A binder to this face of the clostridial small ribosomal subunit protein bS6 has two kinds of chemistry to satisfy: hydrophobic side chains exposed on beta strands, and charged arginines that are costly to take out of water.

Target sequence: MRQYELVFIVRTDLDEEATDALIEKVRGIAETNGAEIIKLEKWGKRRLAYEIKNSREGLYVIMNFKGDAAVAAELDRVLKITENILRHMIIREDEK

Starting antibody Fv: VH: QITLKESGPTLVKPTQTLTLTCTVSGFSLTNYNVHWIRQPPGKALEWLGVITYEDEKYYNAAFMSRLTITKDNSKNQVVLTMNNMDPVDTATYYCARSLIFSMVIAYWGQGTLVTVSS VL: DIQMTQSPSSLSASVGDRVTITCKASQDIEDQLAWYQQKPGKAPKLLIYDASNRHTGVPDRFSGSGYGTDFTFTISSLQPEDIATYFCQQPVSVPLTFGQGTKLEIK

The two are predicted to dock like this:
Amino acid sequence: MRQYELVFIVRTDLDEEATDALIEKVRGIAETNGAEIIKLEKWGKRRLAYEIKNSREGLYVIMNFKGDAAVAAELDRVLKITENILRHMIIREDEK
Amino acid sequence: QITLKESGPTLVKPTQTLTLTCTVSGFSLTNYNVHWIRQPPGKALEWLGVITYEDEKYYNAAFMSRLTITKDNSKNQVVLTMNNMDPVDTATYYCARSLIFSMVIAYWGQGTLVTVSS
Amino acid sequence: DIQMTQSPSSLSASVGDRVTITCKASQDIEDQLAWYQQKPGKAPKLLIYDASNRHTGVPDRFSGSGYGTDFTFTISSLQPEDIATYFCQQPVSVPLTFGQGTKLEIK
Repeated sequence: MRQYELVFIVRTDLDEEATDALIEKVRGIAETNGAEIIKLEKWGKRRLAYEIKNSREGLYVIMNFKGDAAVAAELDRVLKITENILRHMIIREDEK
Repeated sequence: QITLKESGPTLVKPTQTLTLTCTVSGFSLTNYNVHWIRQPPGKALEWLGVITYEDEKYYNAAFMSRLTITKDNSKNQVVLTMNNMDPVDTATYYCARSLIFSMVIAYWGQGTLVTVSS
Repeated sequence: DIQMTQSPSSLSASVGDRVTITCKASQDIEDQLAWYQQKPGKAPKLLIYDASNRHTGVPDRFSGSGYGTDFTFTISSLQPEDIATYFCQQPVSVPLTFGQGTKLEIK
């Protein structure tokens, strides 16, 4: 078991309900795969210094969790194919 | 421990090409953006450019015609190449890492002074 | 390009004093402003990001505030080791730009 931080950026043109459902989907993937969620919070909307998928703005979401490499790999796999997520990255706590 | 270290020549003659290498440890170049910034003696910091974790490059327009940034993720190296050096390019050159998905510069190398003179 | 205008250019204060430095952006950057400390002969060190958030390990005597174009950096009680140049930076738009710096000295 290792401590990870997932940072992901959500499109800002979703309504609040759709945004919250997407965040809960991400949380659910982690928990279903055995992770313990330490923290999940929205940092807020931020302008991006360069364009990502035709967007210059994104909603930053941070999730800290304890899990194994399999949880991290599954999150990475799903987030890569999730349309409304502009970017994601899973990092070890000691790297950030 | 996150570290960045600049290496390369400290003395360059006018018109020559400068090549500096930034060697990083404690993080992966596939996860973070790395910047080059310089500081002429007694003057403000000047941002030169960035190479993103996805290999996108953005350069300050003032240097764009003579500046190239590349990286090798497996070697943990980011390379700055600057052509046609002039005495006004004398400065301390830094490589630096920003925070995740950000252009806030959080970790700086120690810097290397490059003097350009005949 | 976004210009960062910092004031004062230099400042002298006594240990224990409250020190305030300002930074003005030429365009609205919301809360996306960073503050740095640079000691002579050393690389800069990140103190504050997003106008008010202290970076890891930064003492709580350092604080920041502001939104839009006008930003303030404060040292609540100046310490001898705080002799440095302080500068702001906008991370919102390339090219990234820095303030000219405020040189802080102890009386």

Nothing here comes from measurement; every structure and outcome is predicted. Binder residues carry HC or LC for the heavy or light chain, and unprefixed residues are the target's. Numbering is sequential along each chain. Each step is compared with the reference, the best design so far.

## Step 1: HC 52 and 107

HC T52->S/Y107->F alters a threonine lying against Y50 and a tyrosine grazing K96. Under these mutations, predicted binding is worse. No reliable pose emerges, so the cause stays unclear.

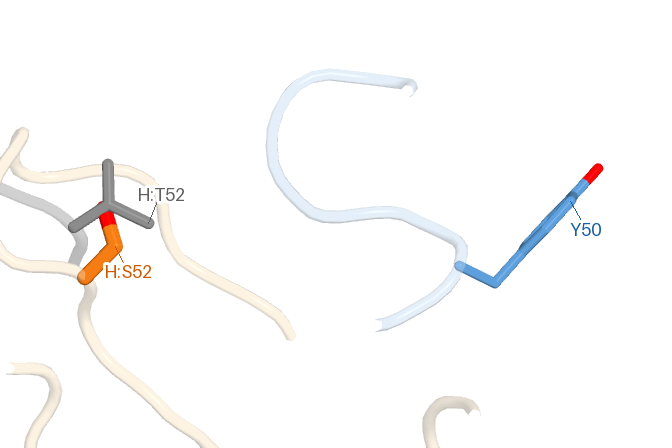
HC T52->S beside Y50, with the old side chain gray, the new one orange and target residues blue. These views use one predicted model apiece and draw its polar contacts as dashes; the text follows the consensus of the predictions, so the two can differ.

## Step 2: HC 107

HC Y107->W enlarges the CDR-H3 ring that grazes K96. The prediction: a worse binder. The complex cannot be placed confidently; perhaps this position supports the loop's shape.

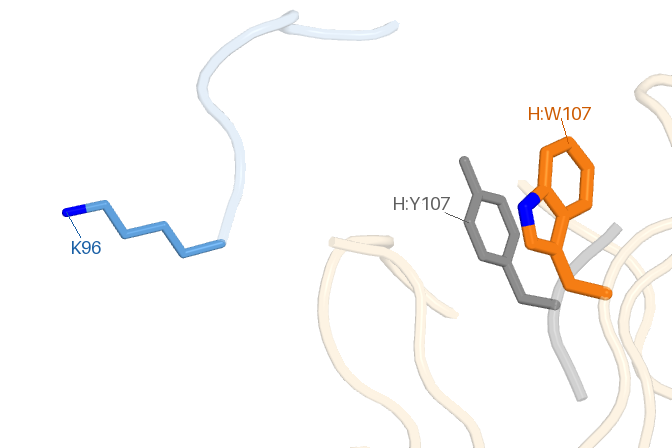
HC Y107->W near K96.

## Step 3: LC 30

LC E30->D shortens the CDR-L1 acid paired with R47. With it installed, the Fv is predicted to be a superior binder and becomes the reference. The salt bridge persists, although HC Y53 loses its hydrogen bond to R87. A shorter side chain may cost less to immobilize.

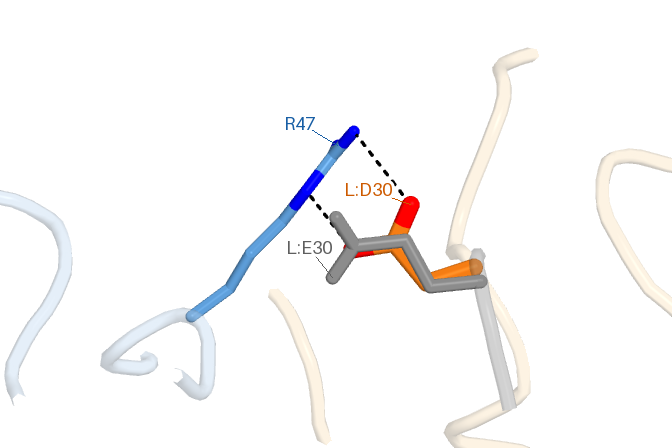
LC E30->D beside R47.

## Step 4: LC 94

LC V94->Y replaces a CDR-L3 valine that touches A49 and shares a backbone hydrogen bond with it. If it is introduced, binding is expected to weaken sharply. There is no dependable pose, possibly because a ring cannot fit where the backbones meet.

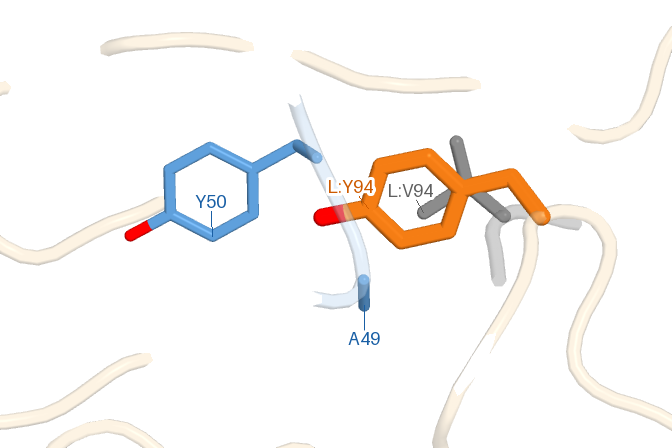
LC V94->Y with A49 and Y50.

## Step 5: HC 53

HC Y53->W changes a CDR-H2 tyrosine that rests on M89 and hydrogen-bonds to the H88 backbone. On this prediction, binding would be weaker. Tryptophan leans on R87 instead, and HC N31 loses I91. Poorer contact along the strand probably accounts for it.

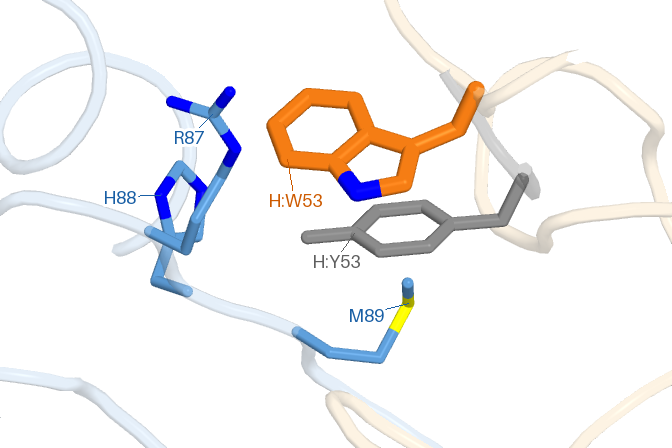
HC Y53->W with R87, H88 and M89.

## Step 6: LC 29

LC I29->W enlarges a residue that only brushes R47. The computed verdict is a loss. Tryptophan hardly reaches R47 either, and HC Y53 regains its R87 hydrogen bond, so the contacts do not explain the result.

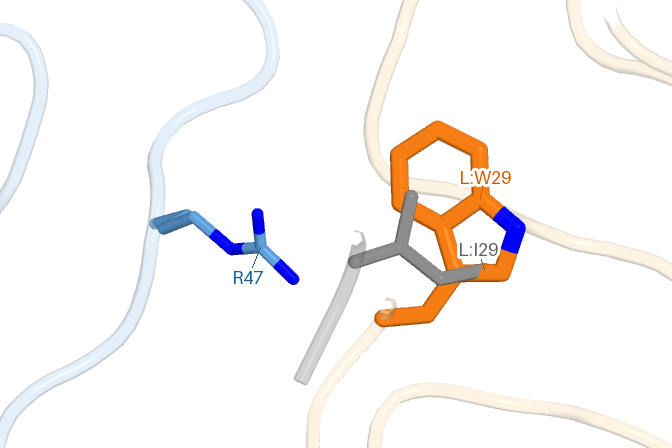
LC I29->W near R47.

## Step 7: LC 32 and 93

In LC Q32->Y/S93->T, the glutamine lies against R46 and hydrogen-bonds to the R47 backbone, while the serine skims A49 and R56. Under this pair, modelled binding is far worse. No trustworthy pose results. Losing the amide's hydrogen bond is a plausible cause, but neither mutation is isolated.

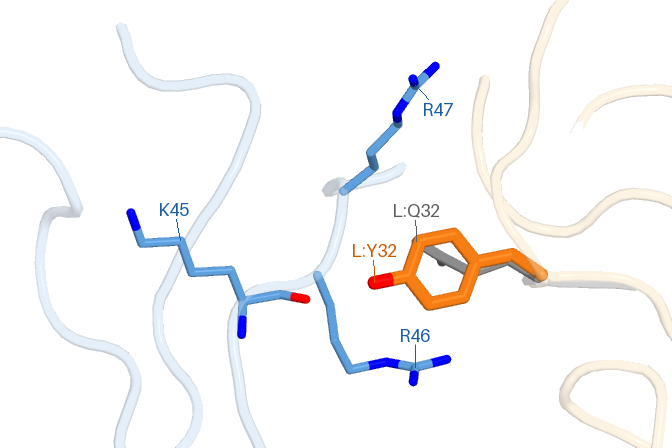
LC Q32->Y, laid onto the earlier design's pose, with K45, R46 and R47.

## Step 8: HC 101

HC F101->I removes a CDR-H3 ring contacting V7, I9, Y60, R87, H88 and M89; the residue's backbone also hydrogen-bonds to Y60. The prediction: essentially no change in binding. Isoleucine settles against W43 and Y60, and HC Y53 recovers its R87 hydrogen bond, which may offset the lost contacts. The reference stands.

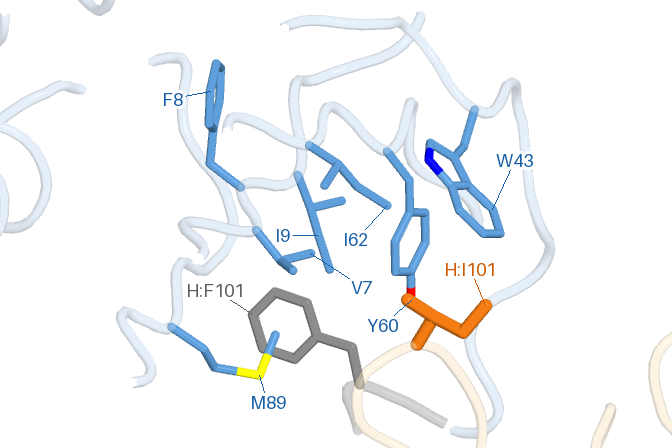
HC F101->I among V7, I9, W43, Y60 and M89.

## Step 9: HC 31 and 101

HC N31->K/F101->L changes that same ring along with a CDR-H1 asparagine lying on M89 and I91. With both installed, the Fv is predicted to be far superior and becomes the reference.

Lysine keeps both contacts and adds a hydrogen bond to the I90 backbone. Leucine gives up packing against Y60 but retains the hydrogen bond to it and the ring's other partners. A new polar anchor and an easier hydrophobic fit may both contribute, but their shares cannot be separated.

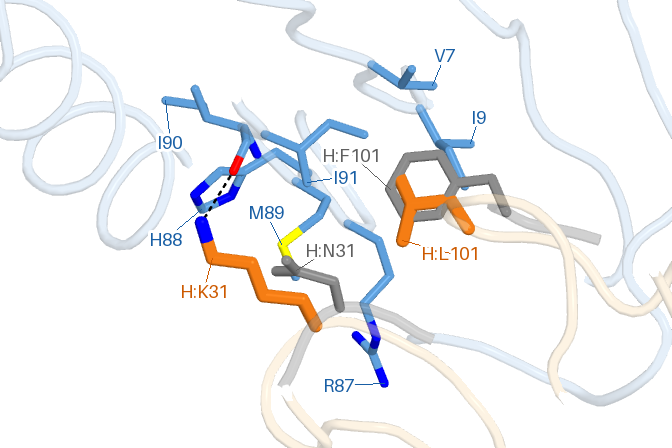
HC N31->K/F101->L with V7, I9, M89, I90 and I91.

## Step 10: HC 53 and LC 50

HC Y53->L/LC D50->G replaces the tyrosine on M89 and the aspartate paired with R46. If these are introduced, binding is expected to weaken. Leucine scarcely reaches R87 and M89, and glycine makes no lasting contact. Either the lost packing or the lost salt bridge could be responsible.

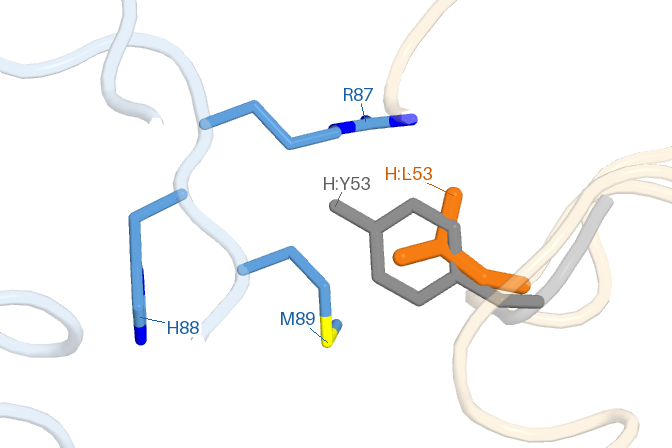
HC Y53->L with R87, H88 and M89.

## Step 11: HC 52 and 58

HC T52->D/Y58->H alters two CDR-H2 residues that rest against Y50. On this prediction, binding would be stronger, and both are carried forward.

Aspartate hydrogen-bonds to Y50 and forms a salt bridge with R87, while histidine stays on Y50. HC Y53 gains packing against R87 and a hydrogen bond to the H88 backbone, and LC V94 now reaches Y50. A carboxylate serving both tyrosine and arginine is an attractive explanation, though histidine may contribute too.

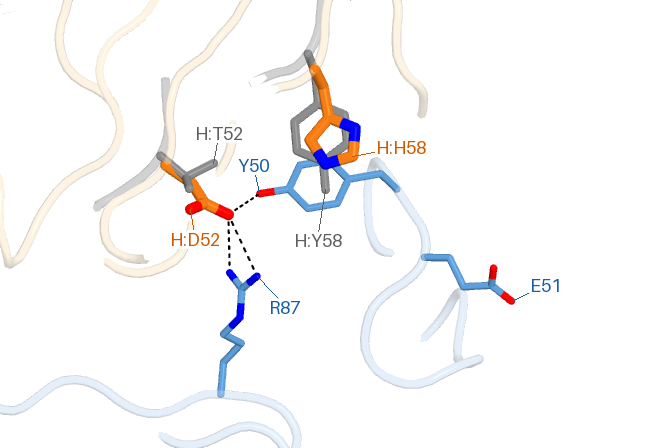
HC T52->D/Y58->H with Y50, E51 and R87.

## Step 12: HC 103 and LC 96

HC M103->E/LC L96->W changes a methionine covering A49 and Y50 and a leucine just reaching A49. The computed verdict is a loss. Both new residues contact A49, but glutamate misses Y50. The hydrogen bonds from LC V94 to A49 and HC Y53 to H88 disappear, as does HC E54's packing on R87. Added charge or bulk may unsettle the fit around this target loop.

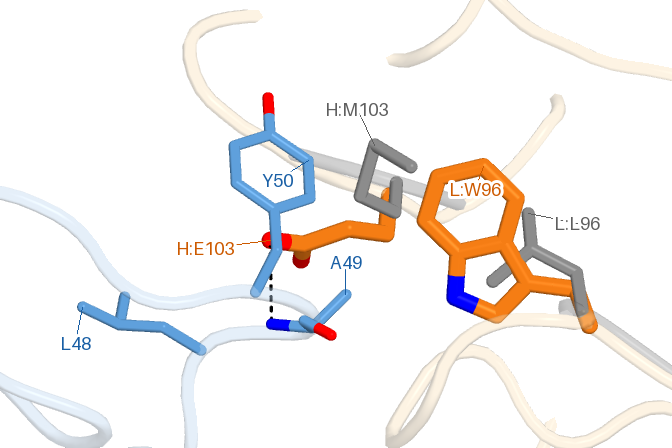
HC M103->E/LC L96->W with L48, A49 and Y50.

## Step 13: HC 58 and 101

HC H58->F/L101->F replaces the histidine on Y50 and the leucine on the patch around V7, I9 and M89. Under these mutations, predicted binding is far worse. Both rings pack at those sites, but the hydrogen bond to Y60 goes, along with HC E56's salt bridge to R87 and HC I100's contact with V7. Together the rings may displace their neighbours.

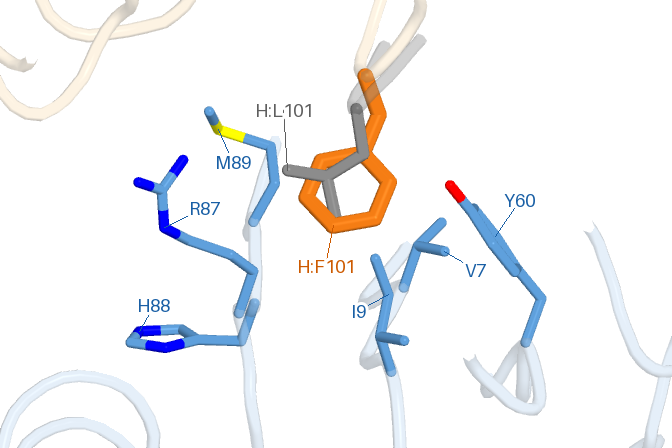
HC L101->F among V7, I9, Y60, R87, H88 and M89.

## Step 14: HC 100

HC I100->L reshapes a side chain touching V7, M89 and I91. The prediction: about the same binding, so the reference stands. Leucine keeps M89 and I91, suggesting that the V7 contact is dispensable here.

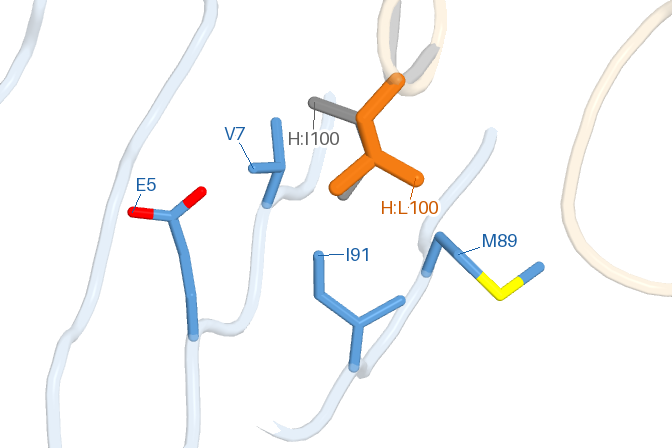
HC I100->L with V7, M89 and I91.

## Step 15: HC 53 and 54

HC Y53->Q/E54->M changes the tyrosine contacting R87, H88 and M89 and a glutamate paired with R87. With both installed, the Fv is predicted to be roughly equivalent, and neither is kept. Glutamine lies on M89 and methionine on R87. The hydrogen bond and salt bridge vanish, but HC D52 and HC E56 may give R87 enough countercharge.

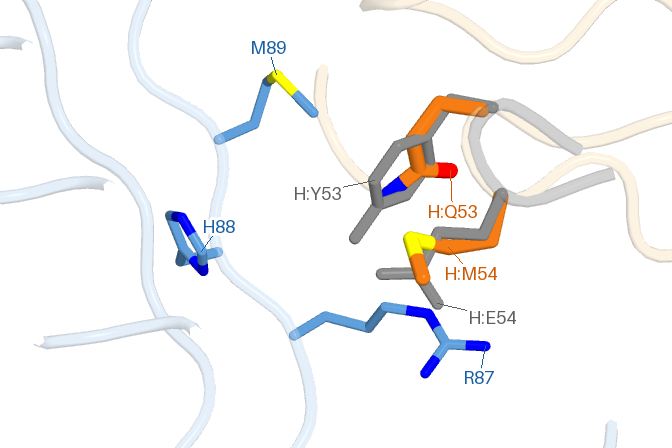
HC Y53->Q/E54->M with R87, H88 and M89.

## Step 16: HC 101 and LC 50

HC L101->D/LC D50->W replaces the leucine on the hydrophobic patch and the acid paired with R46. If they are introduced, binding is expected to weaken greatly. The new aspartate leaves V7, I9 and M89, touching Y60 and hydrogen-bonding through its backbone to R46. Tryptophan lies on W43 and R46, while LC Q32 loses its contacts and HC E54 its salt bridge. A charge probably suits the patch poorly, and R46 has also lost its partner acid.

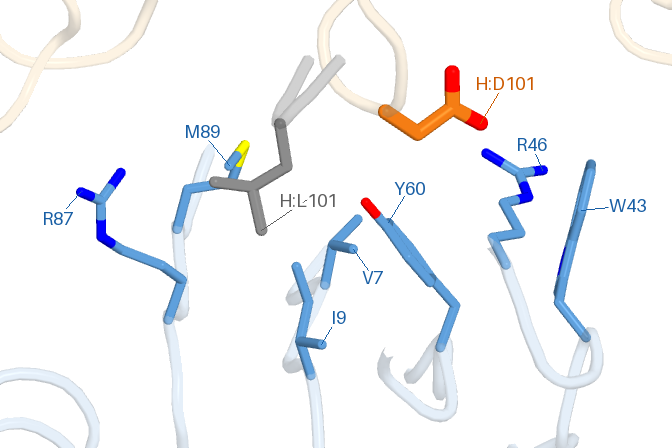
HC L101->D with V7, I9, R46, Y60 and M89.

## Step 17: LC 29 and 93

LC I29->E/S93->T alters residues that lightly touch R47, and A49 and R56, respectively. On this prediction, binding would be little different, and the reference stands. Glutamate stays marginal to R47, while threonine gains a hydrogen bond to R56 that may merely replace one to water.

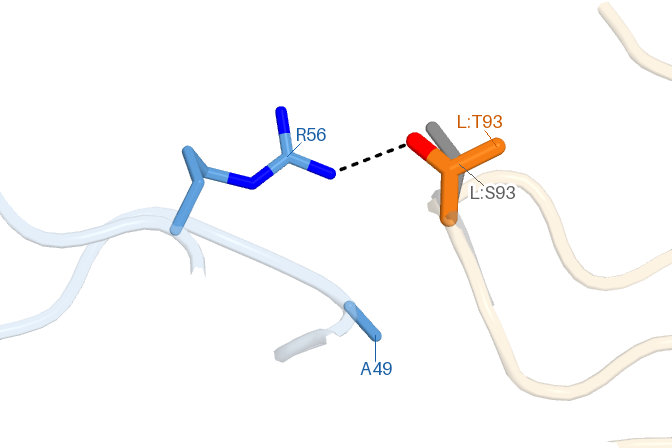
LC S93->T with A49 and R56.

## Step 18: HC 100 and 101

HC I100->L/L101->F changes the adjacent residues covering V7, I9, M89 and I91. The computed verdict is neutral, and neither is kept. Leucine contacts M89, I91 and K96, and phenylalanine trades the Y60 hydrogen bond for packing. R87 loses its HC Y53 contact and HC E54 salt bridge. Phenylalanine is tolerated here, so the drop in step 13 probably depends on its context.

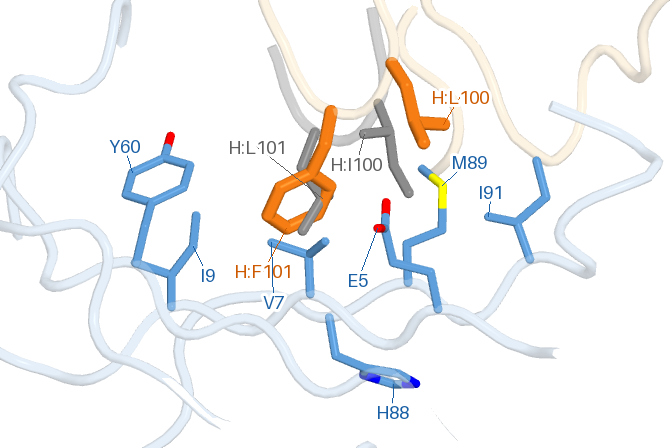
HC I100->L/L101->F with V7, I9, Y60, M89 and I91.

## What this target wants

The best design comes from step 11 and carries LC E30->D and HC N31->K/T52->D/Y58->H/F101->L. It is predicted to bind far better than the start, with a confidently modelled interface.

Final Fv: VH: QITLKESGPTLVKPTQTLTLTCTVSGFSLTKYNVHWIRQPPGKALEWLGVIDYEDEKHYNAAFMSRLTITKDNSKNQVVLTMNNMDPVDTATYYCARSLILSMVIAYWGQGTLVTVSS VL: DIQMTQSPSSLSASVGDRVTITCKASQDIDDQLAWYQQKPGKAPKLLIYDASNRHTGVPDRFSGSGYGTDFTFTISSLQPEDIATYFCQQPVSVPLTFGQGTKLEIK

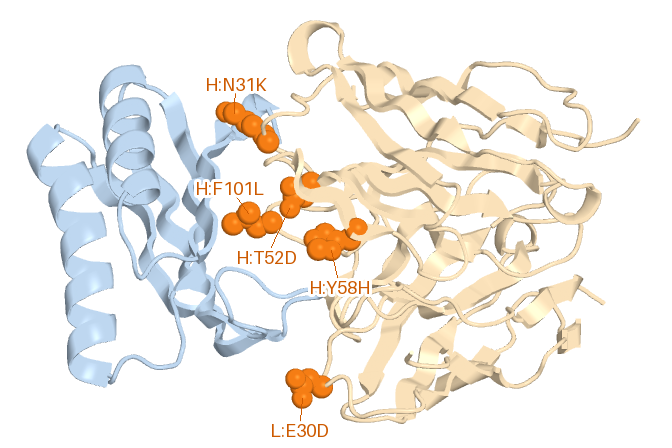
The whole final complex, with the target pale blue, the binder pale orange and side chains that differ from the start as orange spheres.

The predictions favor hydrophobic cover for V7, I9, M89 and I91, supplied by HC I100, HC L101 and HC Y32, with some latitude in shape at HC 100 and 101. Alongside them, HC K31 lies across M89 and I91, hydrogen-bonds to the I90 backbone and pairs with E95.

Around that patch they favor acids facing the arginines: LC D50 for R46, the short LC D30 for R47, and HC D52, HC E54 and HC E56 for R87, though HC E54 appears replaceable. HC H58 and HC M103 cover Y50, while LC Q32 and the compact LC V94 hold the target's backbone.

They argue against tyrosine at LC 94 and tryptophan at LC 29, HC 53 or HC 107. Less certainly, since the evidence comes from paired mutations, they disfavor acids at HC 101 or HC 103, a ring at LC 32, and removal of the acid at LC 50.